An antibody Fv against PTS glucose transporter subunit IIB

The surface covered by this antibody was mostly a stretch of beta strands, with a helix at one edge. It offered exposed valine and methionine side chains, a neighbouring arginine and lysine, and backbone groups free to form hydrogen bonds. It belonged to PTS glucose transporter subunit IIB from Mycoplasmopsis pullorum. Every structure and every effect on binding here was computed, not measured.

The target sequence was: MLLKDKIKMIFLTIITFGLIWIKWTKMKNSNLENSFYVANKLPFKMEQFYAIIPKESILSISNTHIRTNITVADASKVAIEELQKLKNVTGVVVMSNKISLVLNEYAPVLAQELLKQKGENNV

The starting antibody was: VH: QVQLQESGPELVKPGASVKISCKASGYTFTNYYMSWVKQSNGKSLEWIGIIDLYFGDTNYNQKFKGKATLTVDQASSTAYMQLNSLTSEDSAVYYCVREFLSSKEPSYWGQGTTLTVSS VL: DIVLTQSPSSIYASLGERVTLTCKASQDIKSNVNWFQQKPGKSPKTLIYRTSNLADGVPSRFSGGGSGQDYSLTISSLEFEDIGIYYCLQYKKEPLTFGGGTRLEIK

A model of the two together, with the target as the first chain:
């Protein structure tokens, strides 16, 4: 086996692994970037949301992986039909004064944002 | 496919209690609410109440407070309704209904559980 | 409680006829209306949710409409399999309430 052939084989092996590594790194970064986009950005502006559920009417906030739950003083004063029009809201359920928004991956993000602004109004 | 499988028919005596089960499949159980509906005389429909299948909190039609108790077992994807102090007026078909999500998804109904209260 | 009044209580119609059922609410329910079909011996089946959206597998001859207090279900061309009782439901305000039903029969 000639030295030239041995070097050529090593070089092709290195290039092949490098291309696979680049592809996996791009896939990993793409998935991570999509996670950050989902985790850090709502598909609607908070001003739109507060026009429907005023900040001062919110008593408590909780979430699951797919639902954001907002307890208000009087749910009959909330235009539920306008919540349904918000981007990526796929369902709205009202039980007494608890309003559940189905937002899937955005549900924790909305809950965090609501809790953050409630804390900013404290003190 | 969304499926709600209720427990079988019940024949009970007045004053007894019964617990009707509703086993869900084909979707993520705790993402939803569950309602219960009574059908009397093969026609009249009445909403009994609703349960959040994740948090377990409930709300009842005032007519059924004290009569019905809604519970959930998340591990088995099963919702329950207990009916207490049974009378002949409780003889009906009872349905579990996956909650009324109002924007994109229809309701799904169980097959019904026939309850007969016989003196 | 919000009362839903369905009319007529019974319809006796011929195959191929256009049939319209109505559901009137005692107050504005903001299109929070579902429609169900109950065939003899079966559980109710969702036909229409949120006034006008057909549930999966429902034939296109069914349609829904209305607003405010007045809602309707239309069957554009009646078929034999459409026999049954039709209910409207409001979910604007608890307690959730059903209409009394409209029985649909073939002449």
């Amino acid at each position: 086996m000639l030295l030239k052939d041995k070097i050529k084989m090593i070089f092709l092996t290195i290039i092949t692994f490098g291309l696979i590594w680049i592809k996996w790194t791009k896939m990993k970064n793409s998935n991570l970037e999509n996670s950050f986009y989902v985790a850090n950005k709502l598909p609607f502006k908070m001003e739109q949301f507060y026009a429907i559920i005023p900040k001062e009417s919110i008593l408590s906030i909780s979430n699951t992986h797919i639902r954001t739950n907002i307890t208000v003083a009087d749910a009959s004063k909330v235009a539920i039909e306008e919540l349904q029009k918000l981007k990526n809201v796929t369902g709205v359920v009202v039980m007494s004064n608890k309003i559940s928004l189905v937002l899937n991956e955005y549900a924790p993000v909305l809950a965090q944002e609501l809790l953050k602004q409630k804390g900013e109004n404290n003190v | 496919q969304v499926q709600l499988q209720e427990s079988g028919p019940e024949l009970v005596k007045p004053g007894a209690s019964v617990k009707i089960s509703c086993k869900a499949s084909g979707y993520t159980f705790t993402n939803y609410y569950m309602s219960w509906v009574k059908q009397s005389n093969g026609k009249s429909l009445e909403w009994i109440g609703i349960i959040d299948l994740y948090f377990g909190d409930t709300n009842y039609n005032q007519k059924f407070k004290g009569k019905a108790t809604l519970t959930v077992d998340q591990a088995s994807s099963t919702a329950y309704m207990q009916l207490n102090s049974l009378t002949s007026e409780d003889s009906a078909v009872y349905y579990c209904v996956r909650e009324f999500l109002s924007s994109k998804e229809p309701s799904y109904w169980g097959q019904g559980t026939t309850l007969t209260v016989s003196s | 409680d919000i009362v839903l009044t369905q009319s007529p209580s019974s319809i006796y119609a011929s195959l191929g006829e256009r049939v319209t059922l109505t559901c009137k609410a005692s107050q504005d329910i903001k299109s929070n209306v579902n429609w169900f079909q109950q065939k003899p011996g079966k559980s109710p089946k969702t036909l229409i949710y949120r006034t006008s959206n057909l549930a999966d597998g429902v034939p296109s001859r069914f349609s829904g409409g209305g607003s405010g207090q007045d809602y309707s279900l239309t069957i554009s061309s009646l078929e034999f399999e459409d026999i049954g009782i039709y209910y409207c439901l409001q979910y604007k305000k608890e307690p959730l309430t059903f209409g009394g039903g409209t029985r649909l029969e073939i002449k």

Numbering runs sequentially along each chain, and antibody residues are marked VH or VL. Each design was made from the best one so far, the parent sequence. At the outset, VH Y33 lay against target V93 and M95, while VH D52 formed salt bridges with target R67 and K98.

We begin with VH T58I + VL R50Y, which produced much weaker predicted binding. In CDR-L2, VL R50 had hydrogen-bonded to target Q84, while VH T58 had only grazed target M95. The variant could not be placed reliably on the target, so blaming that hydrogen bond would be a guess.

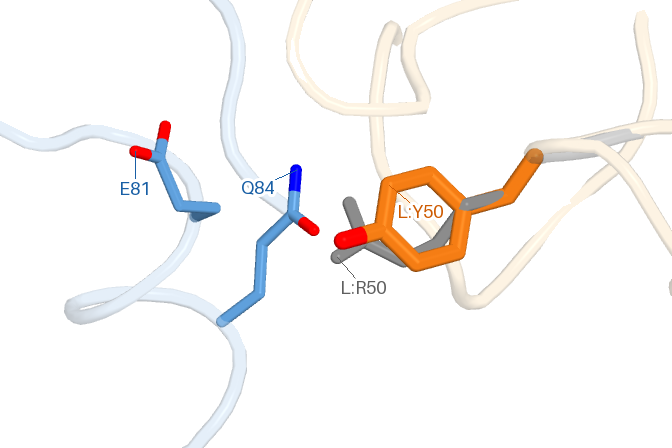
VL R50Y is overlaid on the parent pose, with the old side chain gray, the new one orange and target E81 and Q84 blue. Each close-up shows one of several predicted models, with close polar atoms joined by dashes; the text counts only contacts that most of the models share.

Next came VH Y32P + VH D57E, predicted to be far looser than the parent sequence. VH Y32 had brushed target R67, and VH D57 had touched target M95 and paired with K98. No dependable complex emerged. Proline may have distorted CDR-H1, or the longer acid may have fitted poorly.

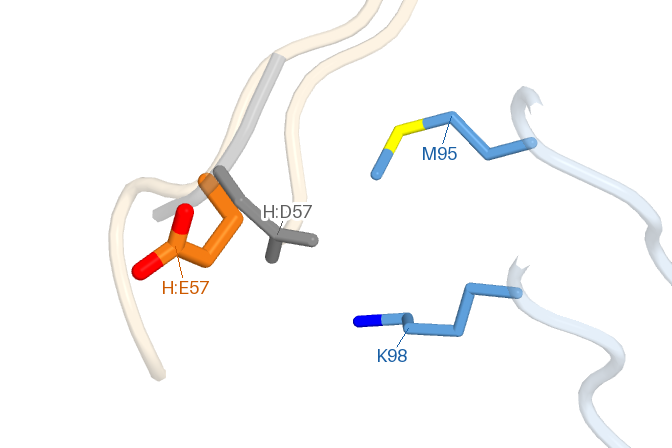
VH D57E is overlaid on the parent pose beside target M95 and K98.

With VH Y32V + VH Y54L installed, the antibody was modelled as a far inferior binder. Both rings became aliphatic side chains, including the CDR-H2 ring that had rested on target T64. Their flat shape may have mattered, but the new pose was too uncertain to tell.

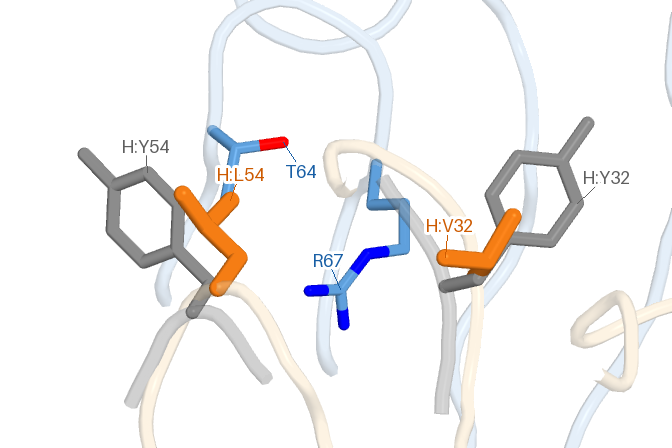
VH Y32V + VH Y54L is overlaid on the parent pose near target T64 and R67.

For VH S102V + VL N32Y, predicted engagement with the target faded. In CDR-H3, a hydrogen bond to target Q84 gave way to valine packing against I80, and the new tyrosine merely skimmed that helix. VL E94 also lost its packing against target M95. The added hydrophobic contact apparently did not repay these losses.

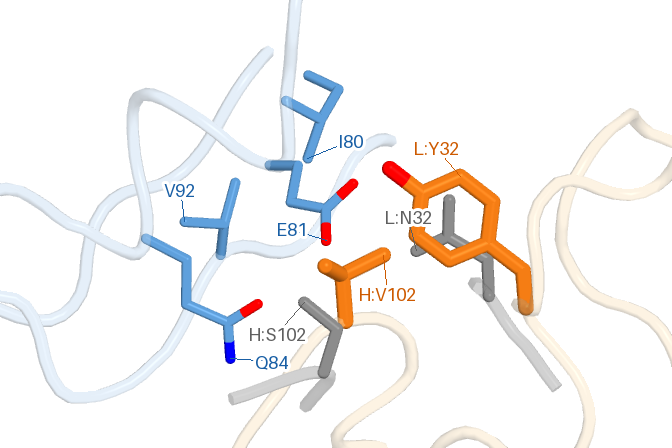
VH S102V + VL N32Y is shown with target I80, E81, Q84 and V92.

What VH Y33F + VL K30F produced was much tighter predicted binding. Without its hydroxyl, the CDR-H1 ring lost a hydrogen bond to target S100, but kept its packing and added R67. In CDR-L1, phenylalanine lay against target E81, where lysine had made no lasting contact. Either ring could explain the gain, and both entered the parent sequence.

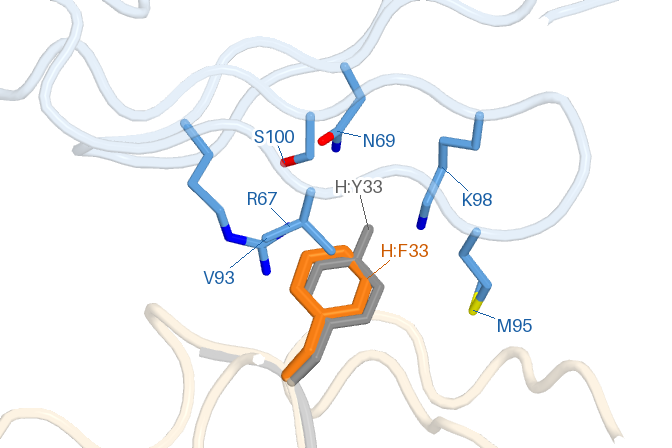
VH Y33F is shown among target R67, V93, M95, K98 and S100.

Then came VH S103F + VL E94Q, predicted to be about level with the parent sequence. The phenylalanine packed against target Q84, T90 and G91, and its backbone bonded to that of T90. The glutamine, however, traded contacts with target M95 and S96 for a bond to the V94 backbone. Gains and losses seemed to cancel, and neither mutation was kept.

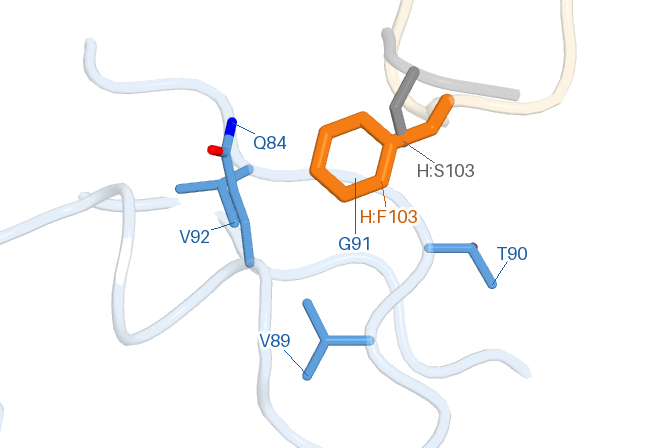
VH S103F is shown near target Q84, T90 and G91, with the parent overlaid on the new pose.

With VH T58D + VL K92Y in place, the antibody was predicted to be a superior binder. In CDR-L3, a salt bridge to target E81 became a hydrogen bond, while VH position 58 still only grazed target M95. Elsewhere, VH F100, L101 and S103 gained contacts with target I66, V93 and T90, respectively, so the benefit may have come from a better seated CDR-H3. This became the parent sequence.

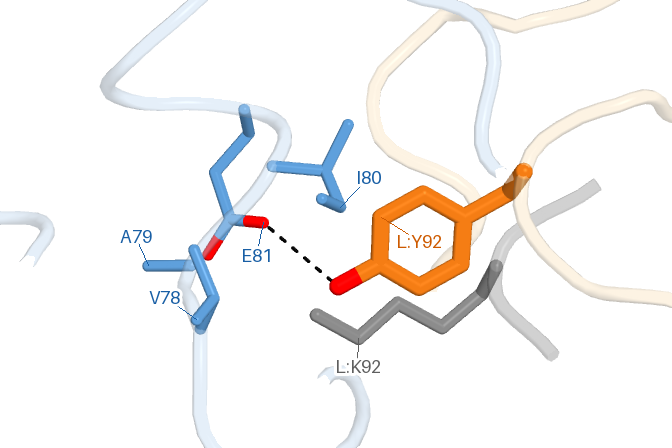
VL K92Y is shown beside target I80 and E81.

For VH I50K + VH F100M + VH L101Q + VH S103N, modelled engagement intensified. The CDR-H2 lysine kept contact with target M95 and added a hydrogen bond to the V94 backbone, as suits a long carbon chain tipped by an amine. Methionine held target V102 but released I66, and glutamine stayed on V93. Asparagine retained the backbone bond to target T90 and added packing there. All four were carried forward, and none could be credited alone.

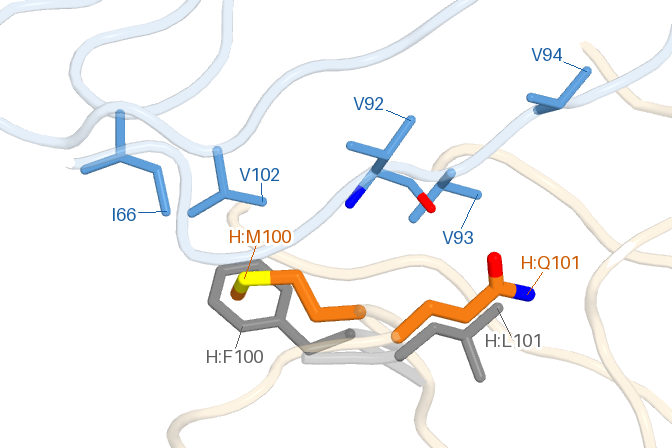
VH F100M + VH L101Q is shown with target I66, V93 and V102.

What VH Y32F + VH I51Y gave was much weaker predicted binding. The original residues had made only glancing contact with target R67 and M95, and the variant had no trustworthy pose, so contacts did not explain the drop. These positions may have supported the antibody's own loops.

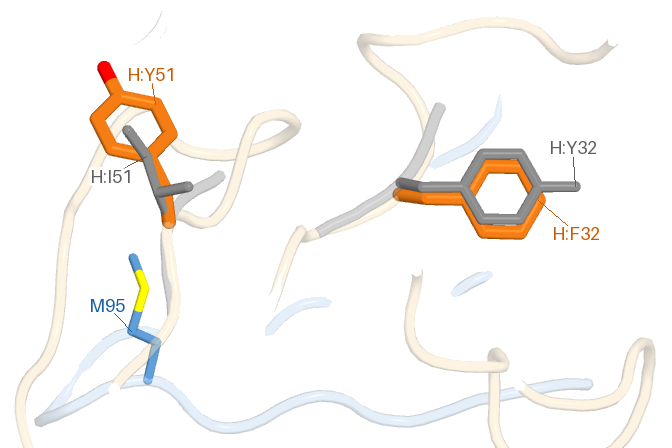
VH Y32F + VH I51Y is overlaid on the parent pose near target M95.

The next design, VH N31T + VH D52E + VH Y54M + VH D57N, was computed to be far looser than the parent sequence. It altered residues that had packed against target I66 and T64, along with both aspartates facing target K98. No convincing complex formed, and disturbed charge pairing was one plausible cause.

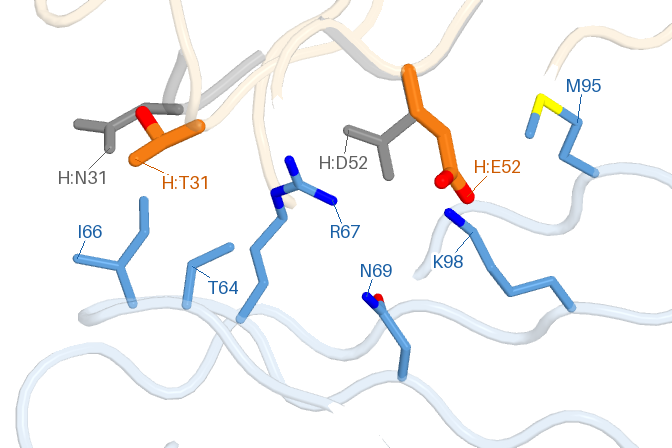
VH N31T + VH D52E is overlaid on the parent pose by target I66, R67 and K98.

With VH N31F + VH Y54G + VH N59V + VL F30L installed, the antibody was expected to be a far inferior binder. The backbone hydrogen bond from VH position 31 to target R67 disappeared, as did the other mutated positions' packing against target T64, S96 and E81. The pose shifted, and VH F33 came away from target R67, M95 and S100. New contacts elsewhere apparently could not compensate.

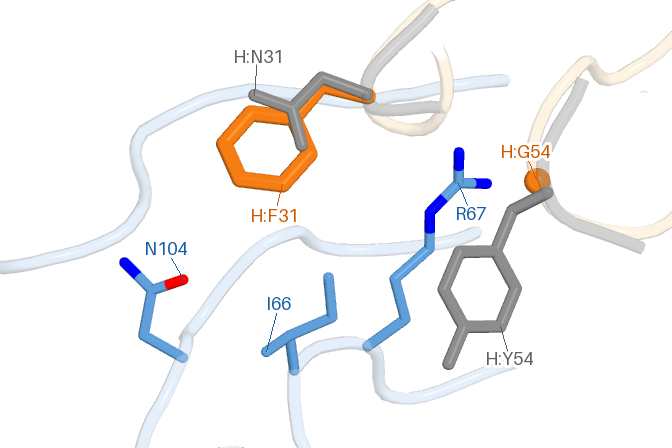
VH N31F + VH Y54G is shown near target I66, R67 and N104, with the parent overlaid on the new pose.

For VH F33M + VH D58Y + VH S102K + VL N32D, predicted engagement faded sharply. These mutations removed the central ring and replaced residues that by then hydrogen-bonded to the target's T90 backbone and to Q84. Flexible methionine may have been a poor substitute for a flat ring, but without a reliable pose the cause stayed open.

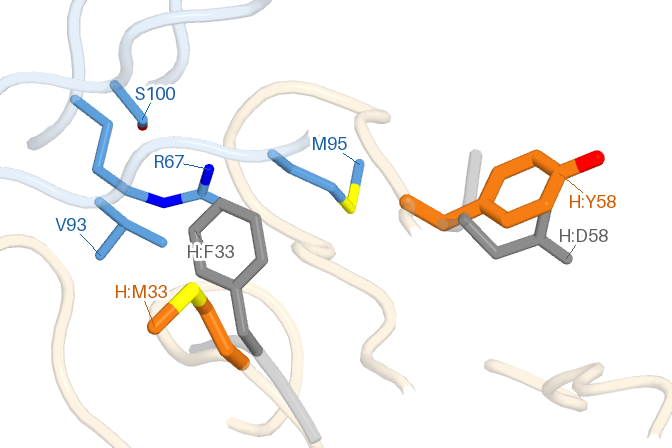
VH F33M + VH D58Y is overlaid on the parent pose with target R67, V93, M95 and S100.

What VH Y54S + VH S102Q yielded was much weaker computed binding. One mutation removed the ring on target T64, and the other lengthened a serine bonded to the target's T90 backbone, where room may have been limited. The variant's placement was too doubtful to check either idea.

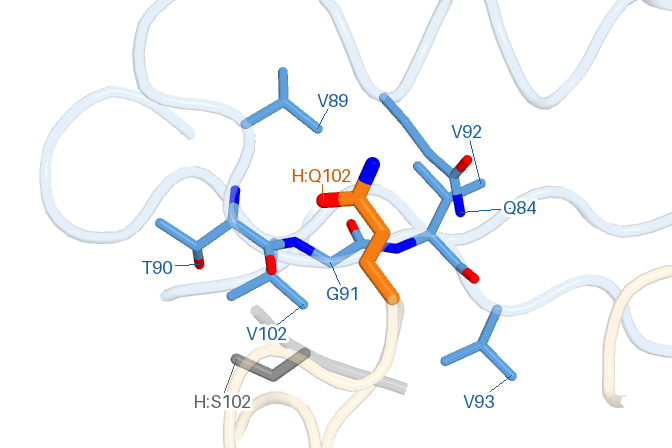
VH S102Q is overlaid on the parent pose near target Q84, T90 and G91.

Then came VH D52E + VH N59S, predicted to be looser than the parent sequence. Glutamate kept the salt bridge to target R67 and touched M95, but lost K98. Serine no longer reached target S96, and VH D57 and VL E94 slipped off target M95. Preserving the charge was seemingly not enough to preserve the fit.

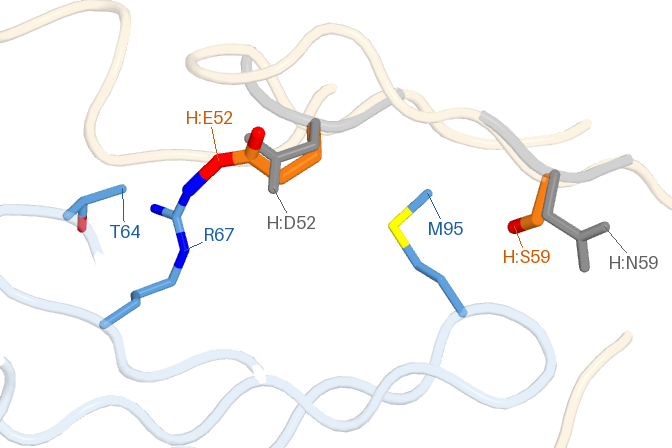
VH D52E + VH N59S is shown near target T64, R67 and M95, with the parent overlaid on the new pose.

The best design therefore carried VH Y33F + I50K + T58D + F100M + L101Q + S103N and VL K30F + K92Y. Its interface was confidently modelled, and its predicted binding was far better than at the start.

Its sequence was: VH: QVQLQESGPELVKPGASVKISCKASGYTFTNYFMSWVKQSNGKSLEWIGKIDLYFGDDNYNQKFKGKATLTVDQASSTAYMQLNSLTSEDSAVYYCVREMQSNKEPSYWGQGTTLTVSS VL: DIVLTQSPSSIYASLGERVTLTCKASQDIFSNVNWFQQKPGKSPKTLIYRTSNLADGVPSRFSGGGSGQDYSLTISSLEFEDIGIYYCLQYYKEPLTFGGGTRLEIK

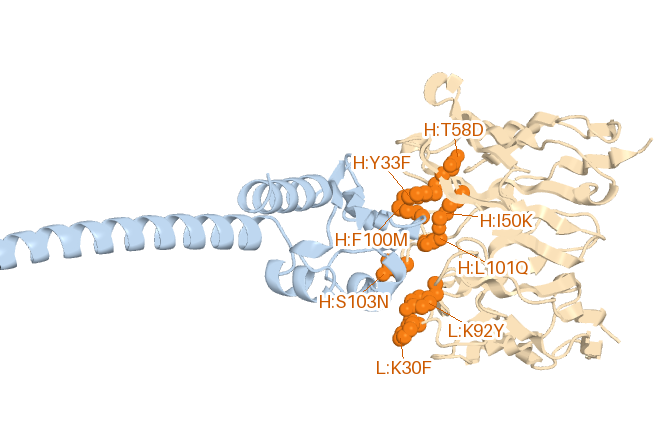
The whole final complex is shown with the target pale blue, the antibody pale orange and the mutated side chains as orange spheres.

So what did this target want? At the centre, the predictions favored a ring at VH 33 over target R67, V93 and M95, with short acids at VH 52 and 57 facing the basic patch of target R67 and K98. They favored lysine at VH 50 reaching the target's V94 backbone, and compact polar residues at VH 102 and 103 along target T90. At the helix, they favored aromatics at VL 30 and 92 beside target E81.

They disfavored lengthening those aspartates, removing the central ring, or replacing VH N31, Y32 or Y54, even though VH Y32 hardly met the target. Since every mutation arrived with others, each of these preferences remained an inference.